Interviewer: The surface this nanobody covers is a patch of helices, strands and loops on a phage tail assembly protein from Brevundimonas.

The target sequence is MTDAAPAPETDTAAVAQADTPSARKDRPTHDAGGRPIRWVDLDNPIVRGGKEIYEIYLRKPLGGALRGTNLNDLYKMDVNACSVVVPRISEPKIPQDEFLAMEPEDIASICGEVTGFLLTKQQKESAGLES

The starting nanobody is EVQLVESGGGLVQPGGSLRLSCAASGFTSSIRTSGWFRQAPGQEREFVALIFSFNGYTDYSDSAKGRFTISRDNAKNTVYLQMNSLKPEDTGVYFCAASGSFIGSRRREQYDYWGQGTQVTVSS

Predicted complex (target, then binder):
């Protein structure tokens, strides 16, 4: 399969457009620069320019995005560690203080995806995730 | 496609215990979150518990905390719900659910795959 999904170039204003239950099946898996991304559906929206946004994505972090924290804390889904990384990789950007003010269920979804990016092939196989 | 099959339901007296199982088949390597929901007659399906496929992160509804334990056997692609200290209000059909995303949400709309359910009845 060589058809890459288009980069998520949709305007954040399009969040008010009703997403179908299957919208995430058609979402891109990479940004315009070819960086792997993972989408997160929020229970509670973030607000940008007066608009409520219920879906965001996270870019696969490179080593620079991890500075000021460590892999052990990220593997444990430490909220403080994730709060350092999330502003650097989220689209739209979620500043650290805004992330820390989110509801626990949304924090857990985002932290889960951050940690998922960092799992080695061996760790994925041990957890029953795709290799 | 993922298929989920629940088992272990039954009739039990108040204060008793049951262990539910949810066996997954198909594209199980894509499952990142598994959960249990339950539905009493005339009620909406309600969240019970969730577990991530790695690190063992869990969350429980208020009614489940302290009495129920969700766990996962990755080698068997099976998720369990150990239910202790059962009460009549725990009566309902228990559904296994799964998602290809790490989902902290308690909302059923976030889950892509569902089993057919297993009946749990708690009565004296």
């Amino acid at each position: 399969m060589t058809d890459a999904a288009p980069a998520p170039e949709t305007d954040t204003a399009a969040v008010a457009q009703a997403d179908t239950p299957s919208a995430r099946k058609d979402r891109p898996t990479h940004d315009a620069g070819g960086r792997p991304i993972r989408w997160v559906d929020l229970d509670n929206p973030i607000v940008r320019g007066g608009k409520e946004i219920y879906e965001i994505y996270l870019r696969k972090p490179l080593g620079g995005a991890l500075r000021g924290t460590n892999l052990n804390d990220l593997y444990k889904m430490d909220v403080n560690a994730c709060s350092v990384v999330v502003p650097r990789i989220s689209e739209p950007k979620i500043p650290q203080d805004e992330f820390l003010a989110m509801e626990p269920e949304d924090i857990a979804s985002i932290c889960g995806e951050v940690t998922g990016f960092l799992l080695t092939k061996q760790q994925k196989e041990s957890a029953g995730l795709e290799s | 496609e993922v298929q989920l099959v629940e088992s272990g339901g039954g009739l039990v007296q108040p204060g008793g215990s049951l262990r539910l199982s949810c066996a997954a088949s198909g594209f199980t390597s894509s499952i990142r979150t598994s959960g249990w929901f339950r539905q009493a007659p005339g009620q909406e399906r309600e969240f019970v518990a969730l577990i991530f496929s790695f690190n063992g992160y869990t969350d429980y509804s208020d009614s489940a905390k302290g009495r129920f334990t969700i766990s996962r056997d990755n080698a068997k692609n099976t998720v369990y719900l150990q239910m202790n200290s059962l009460k009549p209000e725990d009566t309902g059909v228990y559904f296994c659910a799964a998602s290809g995303s790490f989902i902290g949400s308690r909302r059923r709309e976030q889950y892509d795959y569902w089993g057919q359910g297993t009946q749990v009845t708690v009565s004296s």

With each chain numbered sequentially, how do they meet?

Designer: CDR1 lies against target Leu129 and Glu130, CDR2 covers a largely nonpolar area around target Met77 and Leu119, and CDR3 reaches from a target helix to the acidic target residue Asp43. All structures and binding changes here are computed, and none is confirmed by measurement.

Interviewer: What happens when the binder takes Asn55 to Leu in CDR2 and Gly104 to His in CDR3?

Designer: It ranks far worse. Asn55 originally grazes target Tyr75 and Met77, while the Gly104 backbone hydrogen-bonds to target Ser109. Histidine may crowd that helix, but the variant has no reliable placement to show it.

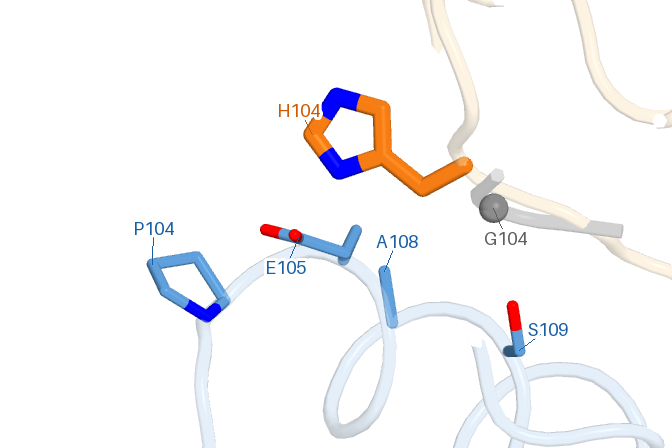
Gly104 to His, with the old residue gray, the new orange, and target residues including Ala108 and Ser109 blue. In every panel, a dashed line is a polar contact in that particular model; only those that persist from model to model count as bonds in the text.

Interviewer: And Ser29 to Tyr in CDR1, with Phe102 to Met in CDR3?

Designer: Predicted binding is much worse, with no dependable pose. Ser29 normally nestles against target Leu129 and Glu130, and Phe102 against target Gly112 and Glu113. A flat ring may suit the surface that glycine exposes, though either mutation could be responsible.

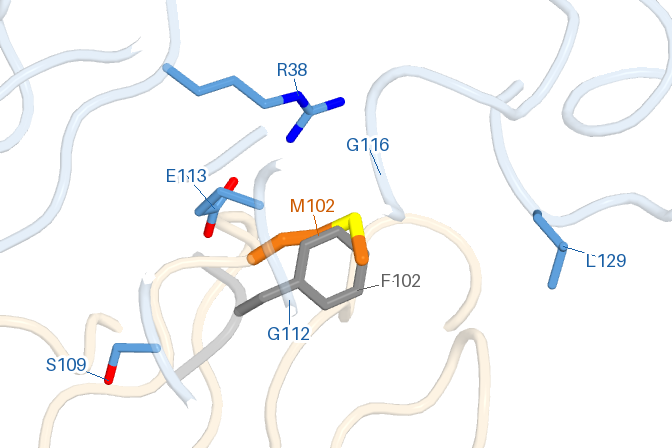
Phe102 to Met beside target Gly112 and Glu113.

Interviewer: What about Ser29 to Pro, with Ser105 to Met in CDR3?

Designer: The modelled interface deteriorates. Pro29 keeps the backbone hydrogen bond to target Glu130 but loses packing against target Leu129. Met105 rests against target Asp41, Leu42 and Asp43, without serine's hydrogen bond to Asp43. The pose shifts and binder Gln110 also loses its bond there, possibly leaving that carboxylate short of partners.

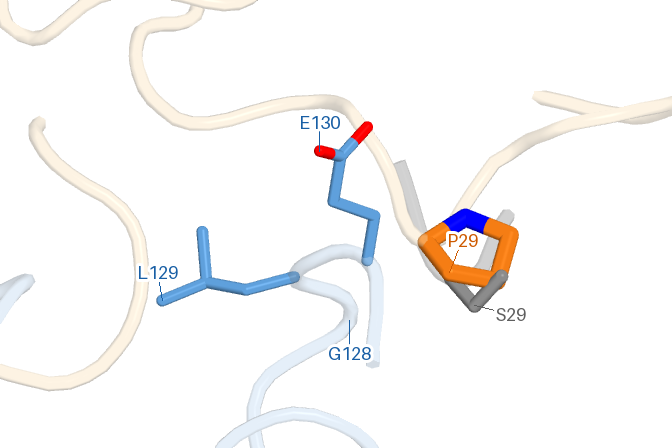
Ser29 to Pro near target Leu129 and Glu130.

Interviewer: Phe54 to Gln in CDR2, plus Ser105 to Tyr?

Designer: That is expected to hurt badly. Phe54 starts against target Thr115 and Leu119, and Ser105 bonds to target Asp43. Lost nonpolar contact or added bulk could matter, but the new contacts are uncertain.

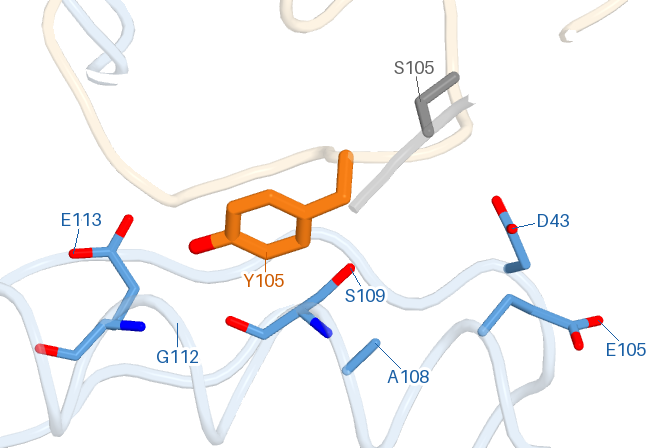
Ser105 to Tyr with target Asp43, Glu105 and Ser109.

Interviewer: How about Ser53 to Leu in CDR2 and Gln110 to Asn in CDR3?

Designer: This step ranks worse. Ser53 brushes target Ala127 and Leu129, whereas leucine finds no steady partner. Asn110 loses glutamine's hydrogen bonds to target Arg24 and Asp43, the latter perhaps through shorter reach. Binder Phe102 gains contact with target Gly116, apparently without compensating.

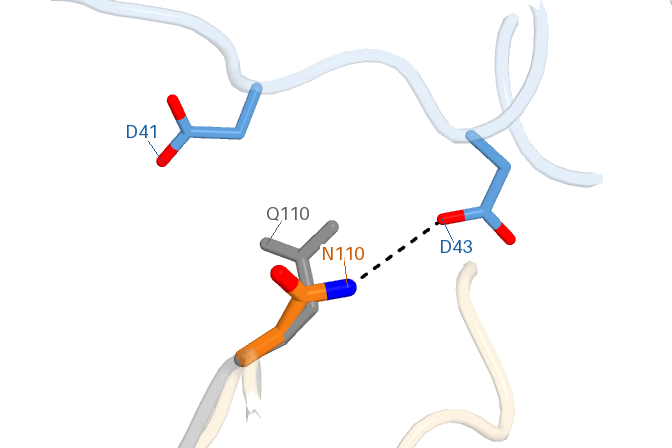
Gln110 to Asn near target Asp41 and Asp43, with the old binder overlaid on the new pose.

Interviewer: Asn55 to Phe, with Ile103 to Leu in CDR3?

Designer: The pair is predicted to impair binding severely, and no clear pose emerges. Asn55 only skims target Tyr75 and Met77, as Ile103 does target Ser109, so these contacts don't explain the drop.

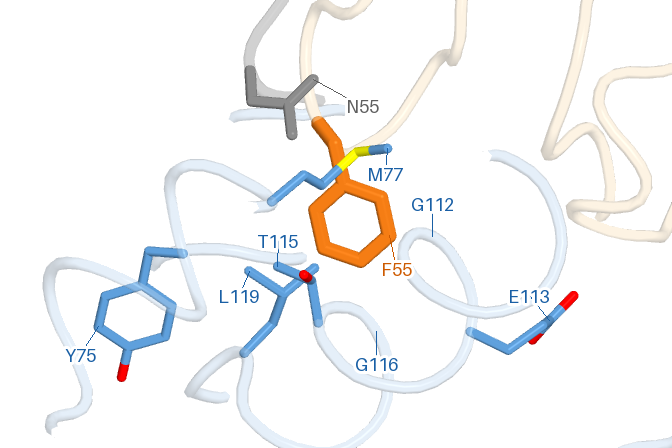
Asn55 to Phe, overlaid on the earlier pose, near target Tyr75 and Met77.

Interviewer: What do Phe102 to Ile and Arg106 to Ser do in CDR3?

Designer: They rank far worse, leaving the placement unresolved. Arg106 has only marginal contact with target Asp43, so losing the ring over target Gly112 is a plausible cause, though not an isolated one.

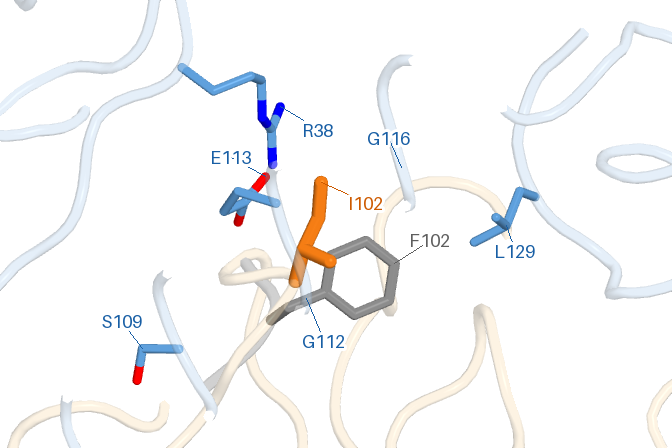
Phe102 to Ile, overlaid on the earlier pose, beside target Gly112 and Glu113.

Interviewer: And Phe54 to Val alone?

Designer: Predicted binding is essentially unchanged. Valine only grazes target Thr115 and Leu119, where the ring sits snugly, but the pose shifts and binder Asn55 settles against target Met77. The ring seems dispensable. The start remains the running best.

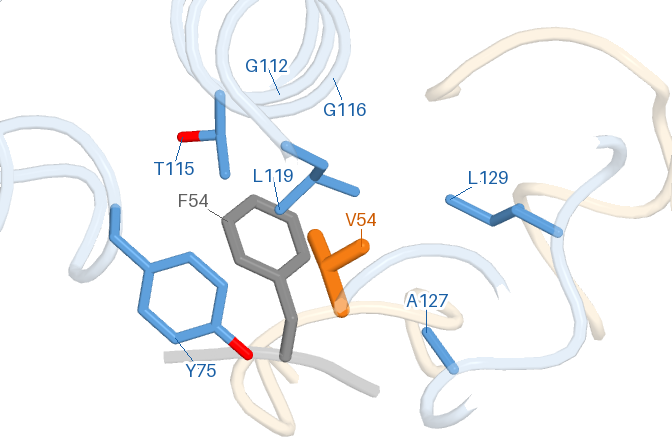
Phe54 to Val among target Thr115, Leu119 and Leu129.

Interviewer: Arg106 to Asn with Tyr111 to Arg, both in CDR3?

Designer: The variant is predicted to bind far worse and cannot be placed reliably. Arg106 and Tyr111 just brush target Asp43 and Arg24, respectively, which offers little explanation.

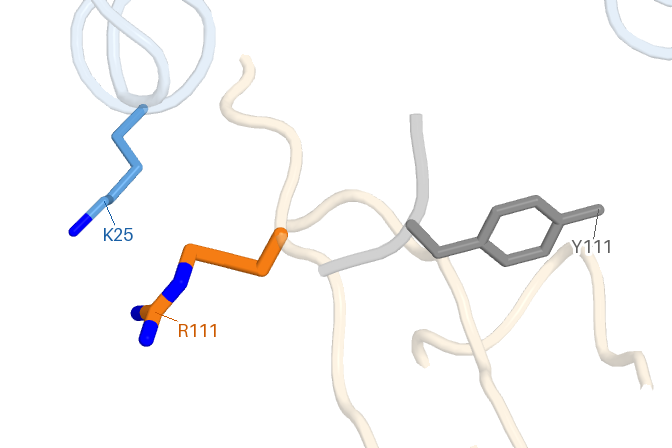
Tyr111 to Arg, overlaid on the earlier pose, near target Lys25.

Interviewer: What of Ser29 to Thr with Gly104 to Tyr?

Designer: This step ranks much worse, without a trustworthy pose. Both original residues hydrogen-bond through their backbones, to target Glu130 and Ser109 respectively. Such close approaches may leave little room, particularly for a ring replacing glycine.

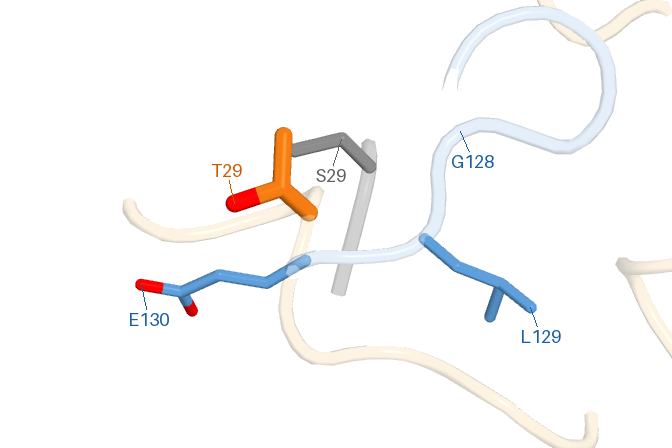
Ser29 to Thr beside target Gly128, Leu129 and Glu130.

Interviewer: Ile31 to Asp, by itself in CDR1?

Designer: It is expected to hurt greatly. Ile31 scarcely meets target Leu129, and the variant's contacts are uncertain. Isoleucine may support the loop's shape in a way charged aspartate cannot.

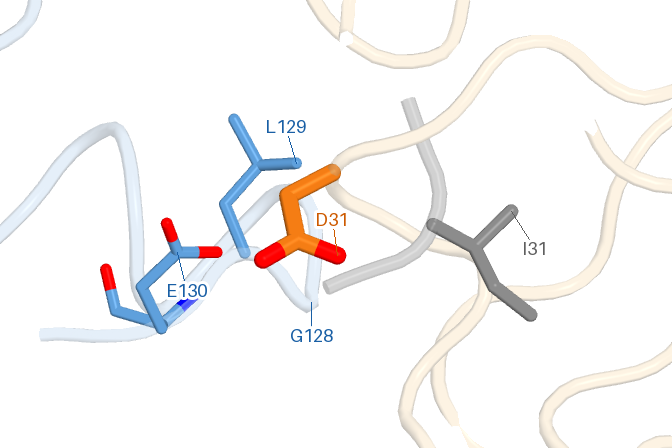
Ile31 to Asp, overlaid on the earlier pose, near target Leu129 and Glu130.

Interviewer: How about Ser101 to Phe and Gln110 to Lys in CDR3?

Designer: The modelled interface improves, making this the running best. Phe101 leans on target Arg38, which serine only grazes. Lys110 gives up the backbone bond to target Arg24, but bonds to the backbones of target Asp41 and Leu42 and turns glutamine's hydrogen bond with target Asp43 into a salt bridge. A positive charge plausibly suits this acidic patch, though either mutation could contribute.

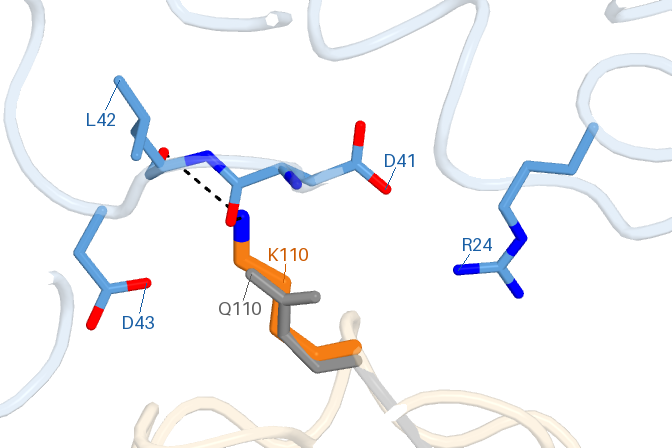
Gln110 to Lys with target Arg24, Asp41, Leu42 and Asp43.

Interviewer: From there, Phe54 to Val and Phe101 to Ser?

Designer: Together they are predicted to improve binding, and both carry forward. Val54 keeps only target Leu119 from the ring's broader contacts, and Ser101 eases off target Arg38. Elsewhere, binder Arg32 gains contact with target Arg38, binder Phe52 meets target Gly112, and binder Ser29 regains its backbone bond to target Glu130. Only Lys110 separates this design from the earlier, neutral Val54 variant, suggesting that the lysine helps.

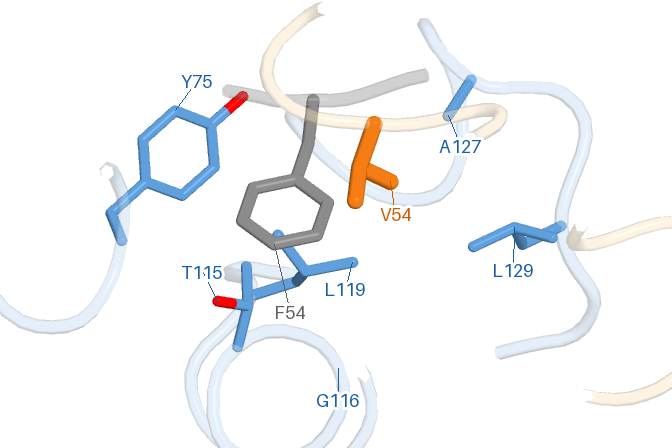
Phe54 to Val near target Thr115, Leu119 and Ala127.

Interviewer: What does Tyr57 to Met do in CDR2?

Designer: It is predicted to impair binding sharply. Tyrosine lies against target Met77 and Ala108, and with methionine no convincing pose appears. A flexible chain probably cannot replace the ring's broad, rigid face.

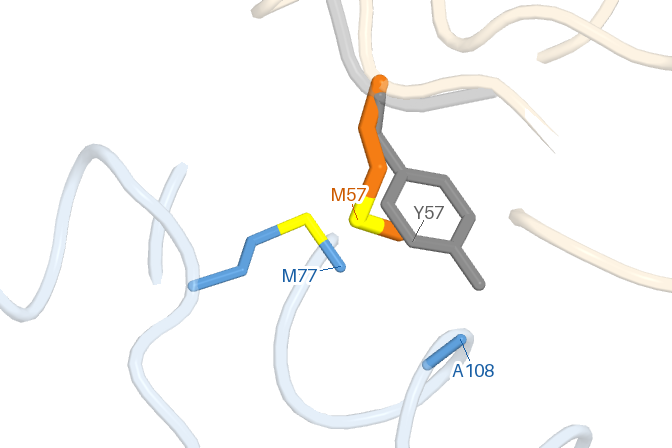
Tyr57 to Met, overlaid on the earlier pose, beside target Met77 and Ala108.

Interviewer: And Ile103 to Thr?

Designer: That ranks better and becomes the running best. Both residues only brush target Ser109. Binder Lys110 gains packing against target Asp41 but loses its bond to target Leu42, and binder Asn55 loses packing against target Met77. These contacts don't clearly explain the gain; a small polar residue may simply suit the spot.

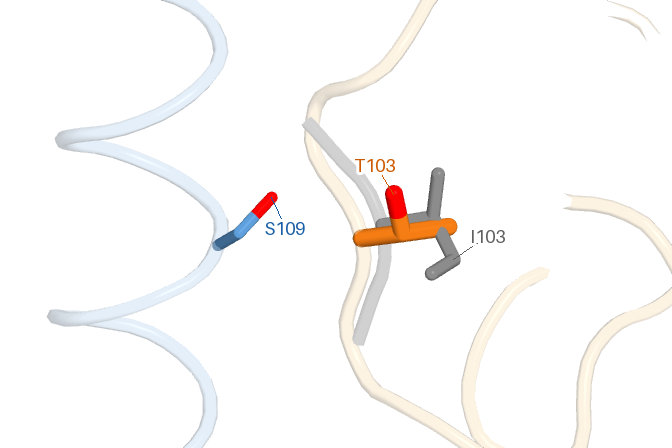
Ile103 to Thr beside target Ser109.

Interviewer: Tyr57 to Leu, together with Lys110 to Tyr?

Designer: The modelled interface deteriorates greatly. Leu57 keeps target Met77 but loses target Ala108. Tyr110 touches target Pro21 and Asp41, yet offers target Asp43 a hydrogen bond in place of the salt bridge. The pose shifts, and binder Asn55 loses its bonds to target Tyr75. The missing ring at 57 and charge at 110 may both matter.

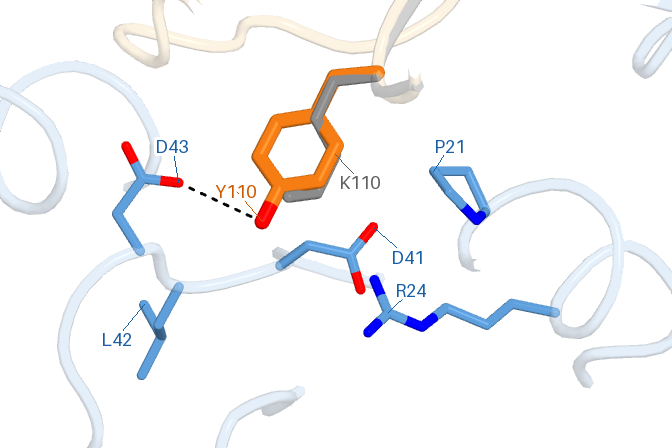
Lys110 to Tyr near target Pro21, Asp41 and Asp43, with the old binder overlaid on the new pose.

Interviewer: Ser53 to His, with Arg107 to Ser in CDR3?

Designer: The pair is expected to hurt. His53 skims target Ala127 and Leu129 much as serine does. Ser107, however, gives up arginine's salt bridge, hydrogen bond and packing with target Asp43, which seems the likelier cause.

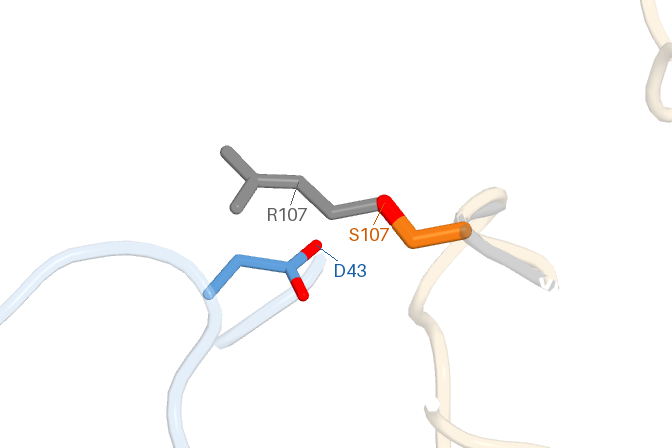
Arg107 to Ser near target Asp43, with the old binder overlaid on the new pose.

Interviewer: And Ser29 to Leu alone?

Designer: It ranks far worse, with no credible placement. Serine fits against target Leu129 and bonds backbone to backbone with target Glu130, so leucine may be too bulky there.

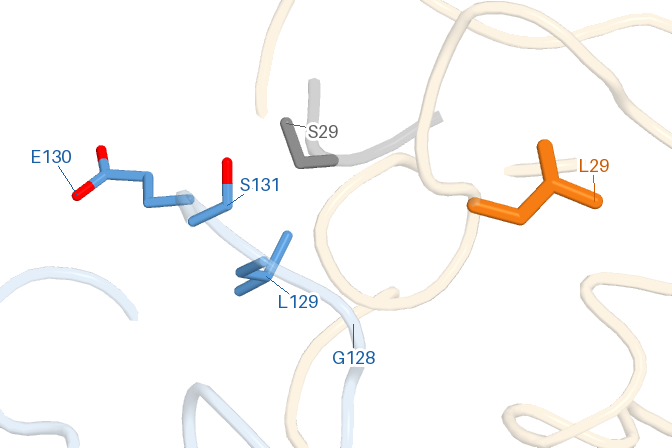
Ser29 to Leu, overlaid on the earlier pose, beside target Leu129 and Glu130.

Interviewer: Which design ranks highest overall?

Designer: The one carrying Phe54 to Val, Ile103 to Thr and Gln110 to Lys. It is predicted to bind far better than the start, with a confidently modelled interface.

Its sequence is EVQLVESGGGLVQPGGSLRLSCAASGFTSSIRTSGWFRQAPGQEREFVALIFSVNGYTDYSDSAKGRFTISRDNAKNTVYLQMNSLKPEDTGVYFCAASGSFTGSRRREKYDYWGQGTQVTVSS

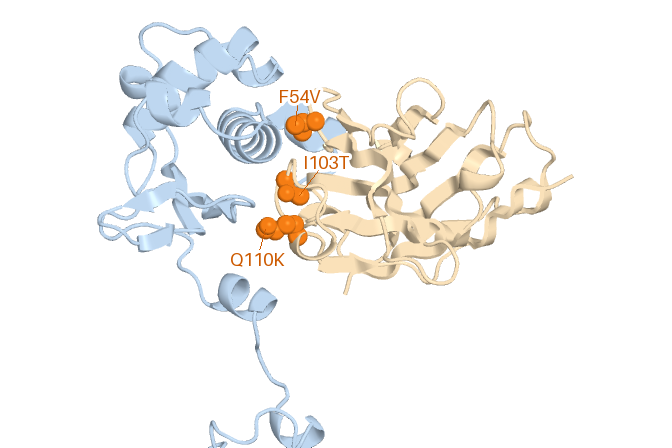
The final complex, with the target pale blue, the binder pale orange and side chains that differ from the start as orange spheres.

Interviewer: So what does this target want from a binder?

Designer: The predictions favor positive charges and hydrogen-bond donors around target Asp43, supplied by binder Lys110, Arg107 and Ser105. They favor aromatic Tyr57 over target Met77 and Ala108, and small Ser29 beside target Leu129 and Glu130. Binder Phe102 and Gly104 appear to suit the target helix, although that evidence, like that for Ser105 and Arg107, comes from paired mutations. Valine suffices at binder position 54, and threonine is preferred to isoleucine at 103.

On the binder, the predictions argue against bulk at 29 and probably 104, aspartate at 31, losing the ring at 57, and removing the side chains that bond to target Asp43.